# Side-chain swaps in a nanobody and its target interface

The target is an NADH:ubiquinone oxidoreductase intermediate-associated protein 30 domain-containing protein from Gammaproteobacteria.

Target sequence, possibly a single domain: MFLLKHLLVFCIIASISTPPLIADDQLISAASLDGLQFRGQTGERGKGDHHEDTISFENGQFRSLDYEEWGFGPAPYSAKKSGNLYHFSATLQSPNRGRLIWQGTIREEEAEASFQWLHERWYWTIDRHYWFKGHRLNKP

Starting nanobody, numbered sequentially along the chain: EVQLVESGGGLVQAGGSLRLSCAASGSTFEILKMGWYRQAPGKQRVVVASILSSGRTYYSNSVKGRFTISRDNAKNTVYLQMNSLKPEDTAVYYCWLVSFPFTLYWGQGTQVTVSS

A model of the two together, with the target as the first chain:
């Protein structure tokens, strides 16, 4: 004689934090971009003018050749690969002009990025947004 | 305000040479780089060469080995030595510069015509 009547309901709570549905074939891994260079156009977001710059990845560091001339020296970068797409970020620092906060993507021969010029001063803060689009330079 | 004054254009036979000059005057504080663009009839303006204040240079593939860019920082002047000229080099050549953080200035242009 068994009382199965109390079996009931428990809401399951399984609160299920179902894991997010991510396709099993999507891989996200740390990556190296060392040895890559891209030349392309750059400008301020919302402005029409642009000029050319070269960005490079070498020895774990990222640099912009134009902005290096203005004291934003090379800095360590982080990169992640997801399929055939790389995501990278780096913050270039200048002693006198604040920092350039870069985030971008690389797919095969093309690089696209945004970077923010942030310079906090006692009388006001510079906060400007820029873009870069370039193609990979071939080694000689 | 910056003014750019080009000189040295003209007519030359194929295989010849020309030297372009461009002097920057006015408020030239913090020049990042100077250089040359060109525009052939009916075409878009394209980069020819540029030079950073450090002396680092860039050349488009169509002129590499034939053209030399140089700079006199004391005079804020950029030069383009053009050798082995071809009819395809016929264009209006524009001096330009970039000042920090992102301001472009253009010259009025100088005509270069290369006859065959």
């Amino acid at each position: 004689m068994f009382l199965l009547k109390h079996l009931l309901v428990f809401c399951i709570i399984a609160s299920i934090s179902t894991p997010p549905l991510i396709a099993d074939d999507q891989l996200i891994s740390a990556a190296s971009l060392d040895g890559l260079q891209f030349r392309g156009q750059t400008g301020e977001r919302g402005k029409g003018d642009h000029h050319e710059d070269t960005i490079s990845f070498e020895n774990g560091q990222f640099r912009s050749l134009d902005y290096e001339e203005w004291g934003f020296g090379p800095a360590p970068y982080s990169a992640k690969k997801s399929g055939n797409l790389y995501h990278f970020s780096a913050t270039l620092q200048s002693p006198n002009r604040g920092r350039l906060i870069w985030q971008g993507t690389i797919r095969e021969e093309e690089a696209e990025a945004s970077f923010q010029w942030l310079h906090e001063r006692w009388y006001w803060t510079i906060d400007r947004h820029y873009w870069f689009k370039g193609h990979r330079l071939n080694k000689p | 305000e910056v003014q750019l004054v080009e000189s040295g254009g003209g007519l030359v036979q194929a295989g010849g040479s020309l030297r372009l000059s461009c002097a920057a005057s006015g408020s030239t504080f913090e020049i990042l780089k100077m250089g040359w663009y060109r525009q052939a009839p009916g075409k878009q303006r394209v980069v020819v060469a540029s030079i950073l204040s450090s002396g680092r240079t860039y050349y488009s593939n169509s002129v590499k080995g034939r053209f030399t860019i140089s700079r006199d920082n004391a005079k804020n002047t950029v030069y383009l030595q053009m050798n082995s000229l071809k009819p395809e080099d016929t264009a209006v050549y524009y001096c330009w510069l970039v000042s920090f953080p992102f301001t472009l200035y253009w010259g009025q242009g100088t005509q270069v015509t290369v006859s065959s």

All structures and binding effects here are computed predictions, not experimental findings.

## L52F/L104K

Applied to the starting nanobody, the parent sequence for now, L52F/L104K is predicted to disfavor binding. In CDR2, F52 keeps leucine's contact with target E69 and adds D66. In CDR3, L104 lies against target D49 and H50, whereas K104 keeps D49 but meets H50 through a backbone hydrogen bond. Binder W96 also loses target H51. The lost packing around these histidines may outweigh the gains.

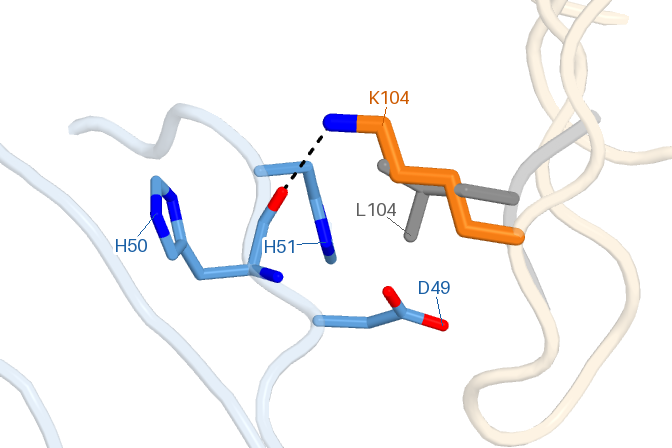
L104K beside target D49, H50 and H51, with the old side chain gray, the new one orange and target residues blue. Dashes in these pictures mark polar contacts in a single prediction; some don't hold up in repeat predictions, and the text doesn't count them.

## E30D/S99A

Here's the deal with the E30D/S99A variant: it is predicted to bind about as well as the parent sequence. The shorter acid at CDR1 position 30 preserves the salt bridge to target R97, and CDR3 position 99 only grazes target W70 as either serine or alanine. Neither swap is kept.

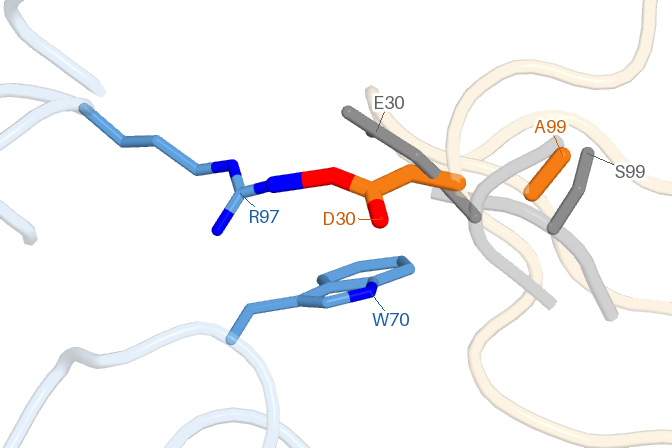
E30D and S99A with target W70 and R97.

## S99A/F100W

In this binder, S99A/F100W boosts predicted binding, giving a new parent sequence. A99 makes no consistent contact. In CDR3, W100 retains phenylalanine's packing on target R97 and W117, though it loses W70 here. Elsewhere, binder L52 gains target D66, binder F102 gains target F72, and framework W106 hydrogen-bonds to target D49. A broad indole suits arginine and aromatic neighbors and may help seat the loop, but its effect is not isolated.

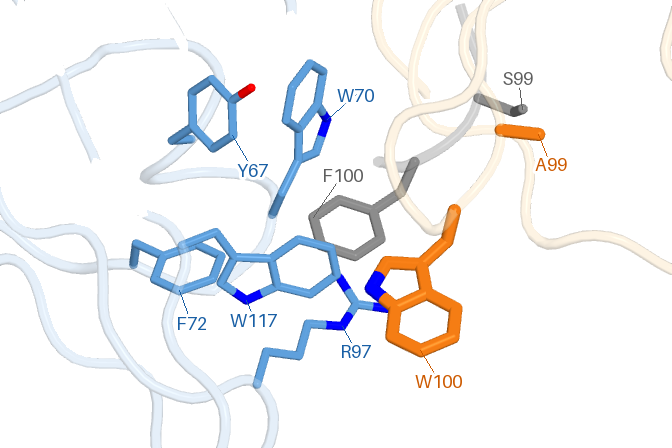
F100W and S99A among target Y67, W70, F72, R97 and W117.

## L32Y/K33Y

Applied to the parent sequence, L32Y/K33Y strongly disfavors binding in the model. In CDR1, L32 normally rests on target W70, while K33 forms a salt bridge with target D66 and hydrogen-bonds to H51 and the E52 backbone. Tyrosine cannot supply that positive charge. The nanobody adopts a different pose, with Y32 against target E44, W117, R128 and Y130, and Y33 against target W124, T125 and I126. These new contacts apparently do not make up for the original ones.

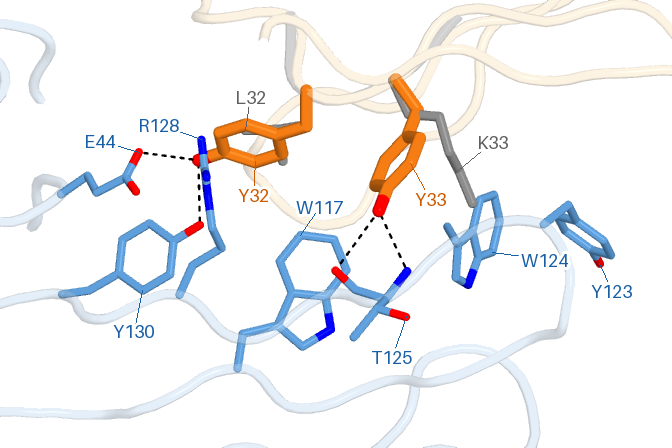
K33Y and L32Y, with the old binder laid onto the new pose, near target E44, W117, W124, T125, R128 and Y130.

## T28I/S53K/V98F

The T28I/S53K/V98F variant is predicted to bind the target better, and all three swaps carry forward. In CDR3, V98 reaches only target H51, but the larger F98 ring also meets Y67 and W70, plausibly filling space among aromatic side chains. In CDR2, K53 reaches target E69 and hydrogen-bonds to its backbone, where serine had no lasting contact. Binder L32 and S54 also gain contacts with E69. CDR1 position 28 stays off the interface, so the other swaps offer the likelier explanation.

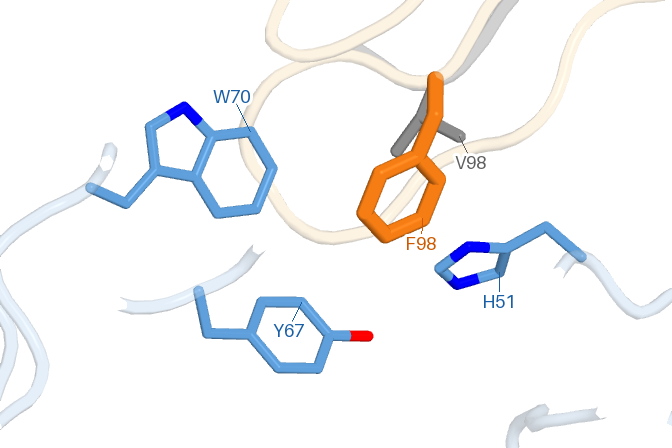
V98F with target H51, Y67 and W70.

## R56D/L104V

In this binder, R56D/L104V sharply reduces predicted binding. R56, in CDR2, forms salt bridges with target D66 and E69, packs against L65 and hydrogen-bonds to its backbone. D56 loses all of this and brings negative charge toward an acidic helix. V104 keeps target D49 but falls short of H50 and H51. Binder K53 also loses target E69, and binder L32 loses target Y67. Either swap could be costly.

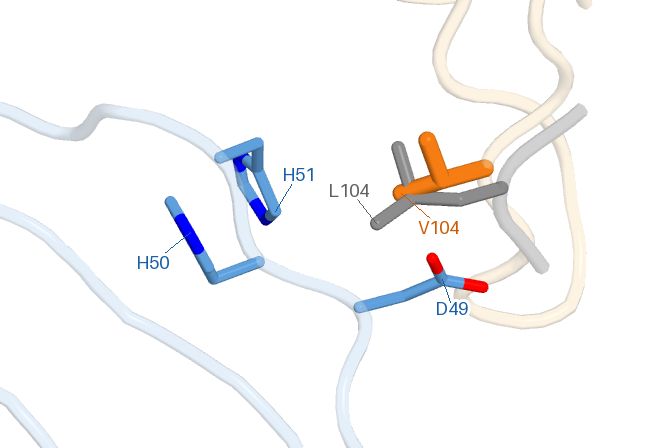
L104V beside target D49, H50 and H51.

## E30W/L32I/R56L

Applied to the parent sequence, E30W/L32I/R56L is expected to disfavor binding. W30 packs on target W70 and R97 and makes a backbone hydrogen bond to W70, but gives up the R97 salt bridge. I32 retains target D66, E69 and W70 while losing Y67. L56 merely brushes target L65, without arginine's salt bridges. Trading charge pairs for hydrophobic surface seems a poor exchange here.

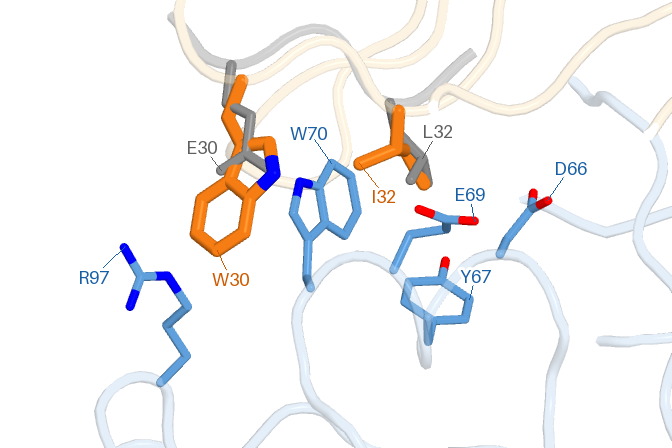
L32I and E30W with target D66, Y67, E69, W70 and R97.

## E30D/T103I

Here's how E30D/T103I fares: it is predicted to bind better and becomes the parent sequence. D30 keeps the salt bridge to target R97 and replaces glutamate's packing on W70 with hydrogen bonds, although binder K53 loses its bond to the target E69 backbone. Neither residue at CDR3 position 103 steadily touches the target. E30D was part of a neutral variant earlier, so the gain may depend on the updated surroundings or on an indirect effect of I103.

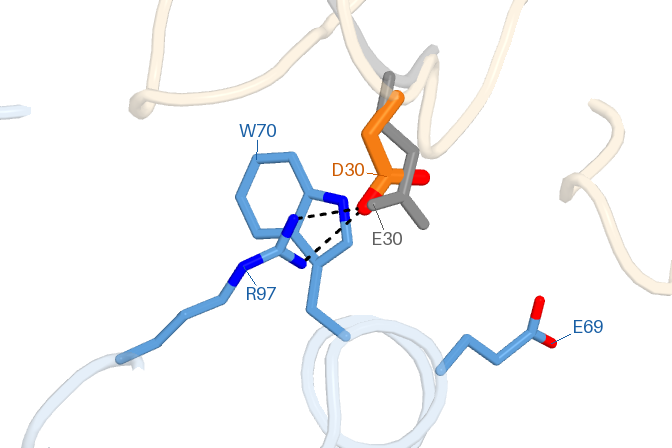
E30D near target E69, W70 and R97.

## L52Y/R56L/A99L

In this binder, L52Y/R56L/A99L greatly reduces predicted binding. Y52 adds packing on target L65 and a hydrogen bond to D66, while L99, like alanine, only skims target W70. L56 touches target L65 but cannot pair with D66 or E69. CDR1 suffers too, as binder D30, L32 and K33 lose interactions with target W70, Y67 and H51, respectively. The missing arginine and the disturbed CDR1 probably outweigh what tyrosine adds.

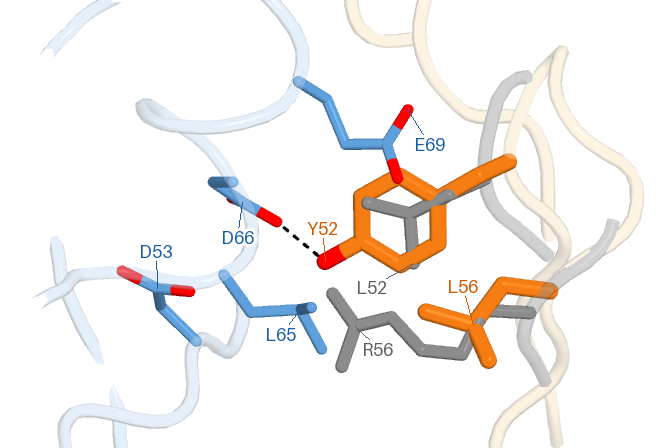
L52Y and R56L with target D53, L65, D66 and E69.

## L32N/A99S

Applied to the parent sequence, L32N/A99S is predicted to disfavor binding heavily. L32 lies along the target helix, touching D66, Y67, E69 and W70. Polar N32 hydrogen-bonds to the D66 backbone but packs only on W70, and binder W106 loses its hydrogen bond to target D49. Position 99 remains marginal, so the loss of leucine's nonpolar cover is the likelier cause.

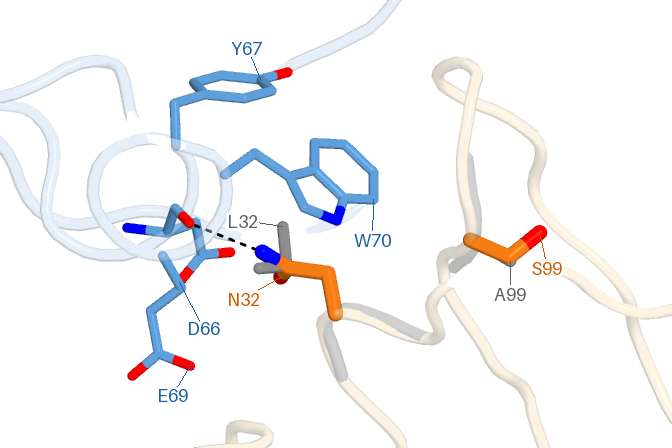
L32N and A99S with target D66, Y67, E69 and W70.

## K53S/F98L

The K53S/F98L variant binds the target worse in the prediction. K53 has only a light touch on target E69 and W70, which serine gives up. L98 keeps target H51 and W70 but misses Y67, and binder D30 loses a hydrogen bond to W70. This fits the idea that position 98 needs a ring's reach, though removing positive charge near E69 could also matter.

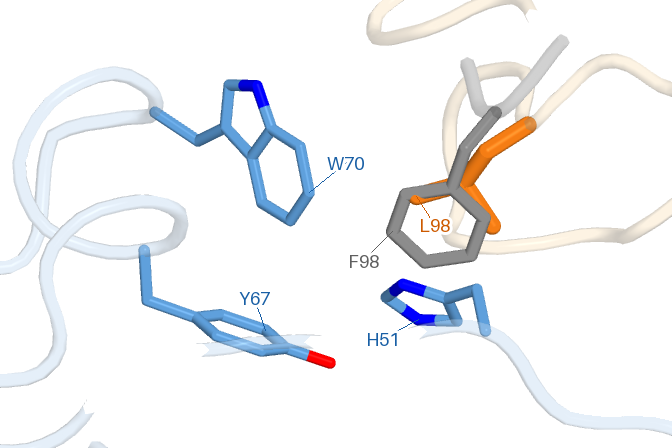
F98L with target H51, Y67 and W70.

## L52Y/W100I

In this binder, L52Y/W100I causes a large drop in predicted binding. Y52 again gains target L65 and a hydrogen bond to D66. In the parent sequence, W100 spans target W70, F72, R97 and W117, but the much smaller I100 keeps only W70. Binder D30 also loses its hydrogen bonds to W70, and binder L32 loses target D66. Stripping the aromatic patch is a plausible cause, though tyrosine may share the cost.

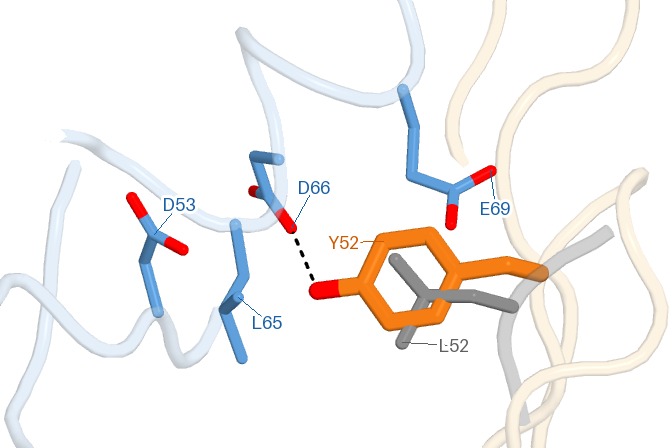
L52Y beside target D53, L65, D66 and E69.

## D30E/L32F/W100F

Applied to the parent sequence, D30E/L32F/W100F strongly disfavors predicted binding. E30 retains the salt bridge to target R97 but not the hydrogen bonds to W70. F32 packs on target W70 and R97, abandoning D66, Y67 and E69, while F100 loses target W70 and F72. Gains elsewhere, including a backbone hydrogen bond from binder P101 to target R128, do not compensate. A ring may be too bulky to take leucine's place along the helix.

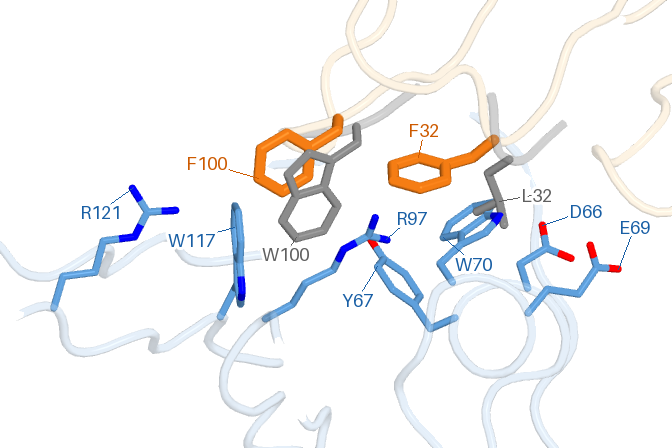
L32F and W100F among target D66, Y67, E69, W70, R97, W117 and R121.

## R56L/Y58R

Here's the result for R56L/Y58R: it is expected to bind worse. L56 again forfeits the salt bridges, only grazing target E69. In CDR2, R58 supplies a replacement bridge to target D66, but puts positive charge close to target R39, against which Y58 had packed. Relocating the arginine thus seems to restore only part of its role while adding repulsion.

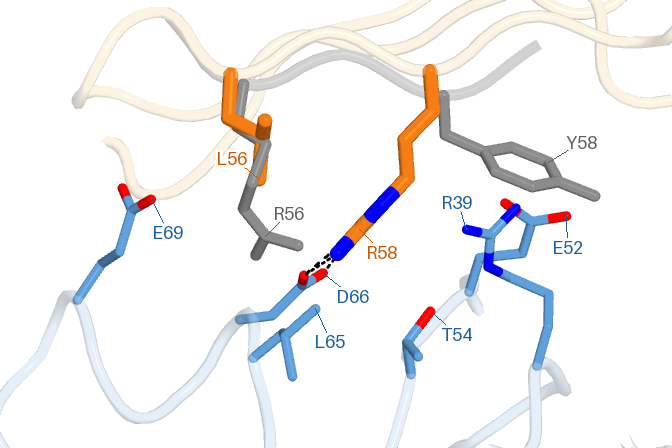
Y58R and R56L with target R39, E52, T54, L65, D66 and E69.

## D30V/F98V/F102W

In this binder, D30V/F98V/F102W markedly reduces computed binding. V30 packs on target W70 but loses the hydrogen bonds and the R97 salt bridge. V98 retreats to target H51 alone. In CDR3, F102 sits among target Y67, W70, F72, W117 and Y130, whereas W102 keeps Y67 and Y130 and trades the rest for T42 and H51. The larger ring may not fit the original spot, but all three swaps remove interactions.

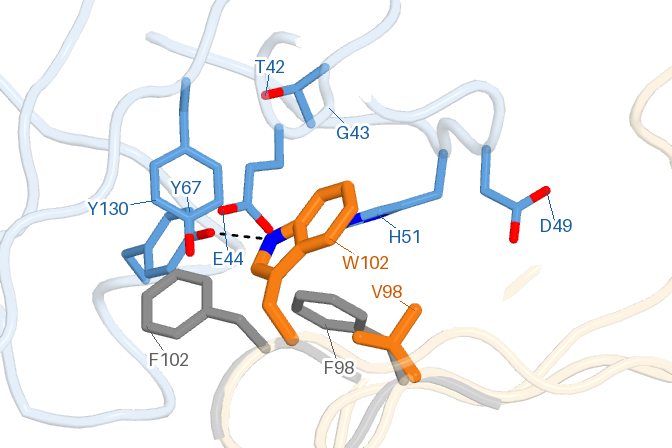
F102W and F98V with target T42, G43, E44, D49, H51, Y67 and Y130.

## F29Y/K33R/F102Q

Applied to the parent sequence, F29Y/K33R/F102Q is predicted to disfavor binding severely. The model cannot place this variant reliably, so only the old contacts offer clues. F29, in CDR1, hardly reaches target R97. R33 keeps lysine's charge but may not reproduce its fit among target H51, E52 and D66, and Q102 puts a polar amide where a ring met the target's aromatic cluster.

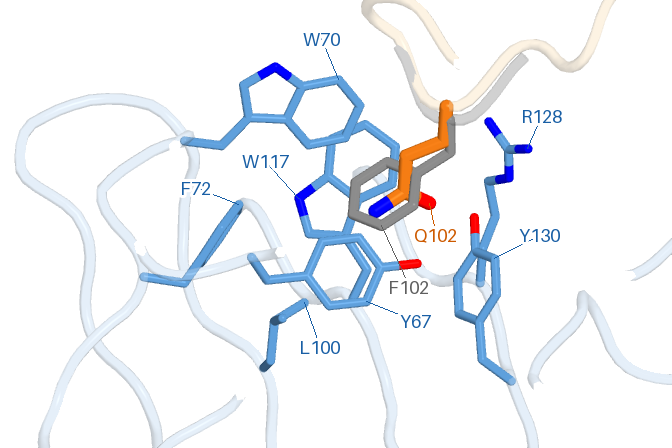
F102Q, with the variant laid onto the earlier pose, near target Y67, W70, F72, W117 and Y130.

## W100I/F102M

The W100I/F102M variant is predicted to bind the target worse. I100 holds target W70 and R97 but loses F72 and W117. Flexible, nonpolar M102 preserves most of phenylalanine's contacts, missing only target F72. Binder L32 also loses target Y67. Hydrophobic character alone apparently falls short of what the two rings provide.

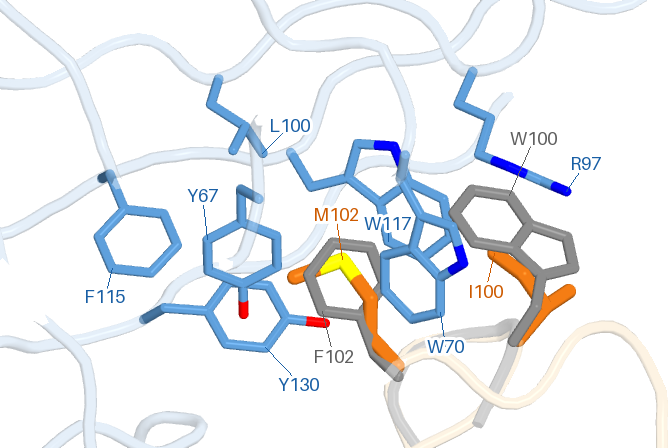
F102M and W100I among target Y67, W70, R97, L100, F115, W117 and Y130.

## F98L/A99S/W100F

In this binder, F98L/A99S/W100F reduces predicted binding. L98 again misses target Y67, and S99 stays at the margin of target W70. F100 keeps target W70, R97 and W117 but loses F72, as does binder F102. The smaller side chains probably leave the aromatic patch less completely covered.

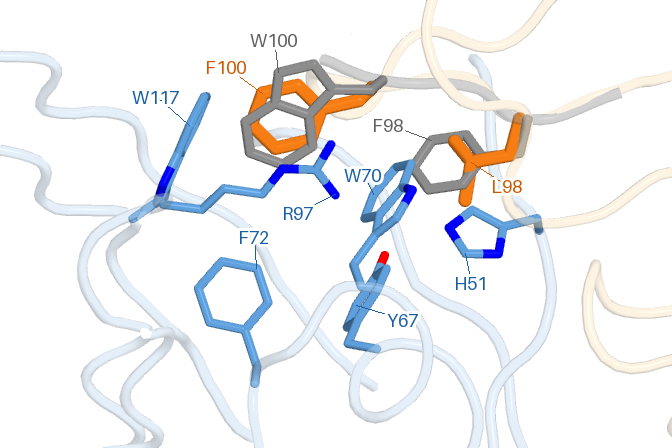
W100F and F98L with target H51, Y67, W70, F72, R97 and W117.

## The best design

The best design carries T28I/E30D/S53K/V98F/S99A/F100W/T103I. It is predicted to bind far better than the starting nanobody, and its interface is modelled with confidence.

Its sequence: EVQLVESGGGLVQAGGSLRLSCAASGSIFDILKMGWYRQAPGKQRVVVASILKSGRTYYSNSVKGRFTISRDNAKNTVYLQMNSLKPEDTAVYYCWLFAWPFILYWGQGTQVTVSS

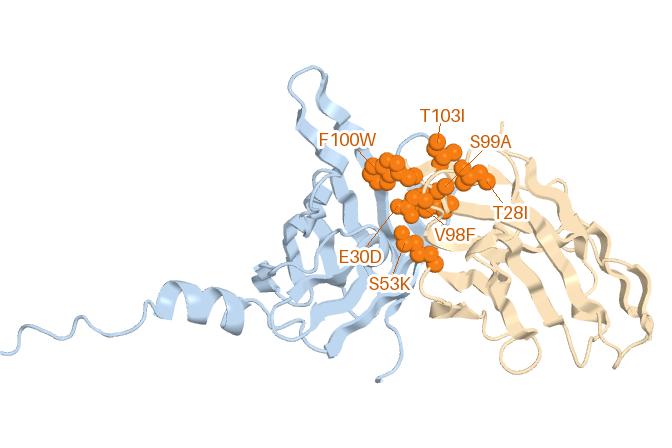
The whole final complex, with the target pale blue, the binder pale orange and side chains that differ from the start as orange spheres.

## What this target wants from a binder

The predictions favor aromatic CDR3 side chains against the target's own rings: F98 on target H51, Y67 and W70; W100 on target W70, F72, R97 and W117; and F102 on target Y67, W70, F72, W117 and Y130. Binder L32 covers the helix from target D66 to W70, with binder L52 alongside, and binder L104 rests on target D49 and H50.

Around this packing, they favor complementary charges: binder K33 at target D66, binder R56 at target D66 and E69, and an acid at binder position 30, preferably aspartate in this setting, at target R97. Binder positions 28, 99 and 103 contribute little direct contact.

Because swaps came in groups, single-position preferences remain inferences. The predictions argue against shrinking the CDR3 rings, enlarging F102, replacing L32, K33 or R56, and placing positive charge beside target R39. Where the new hydrogen bonds came at the expense of this packing or these salt bridges, predicted binding was weaker.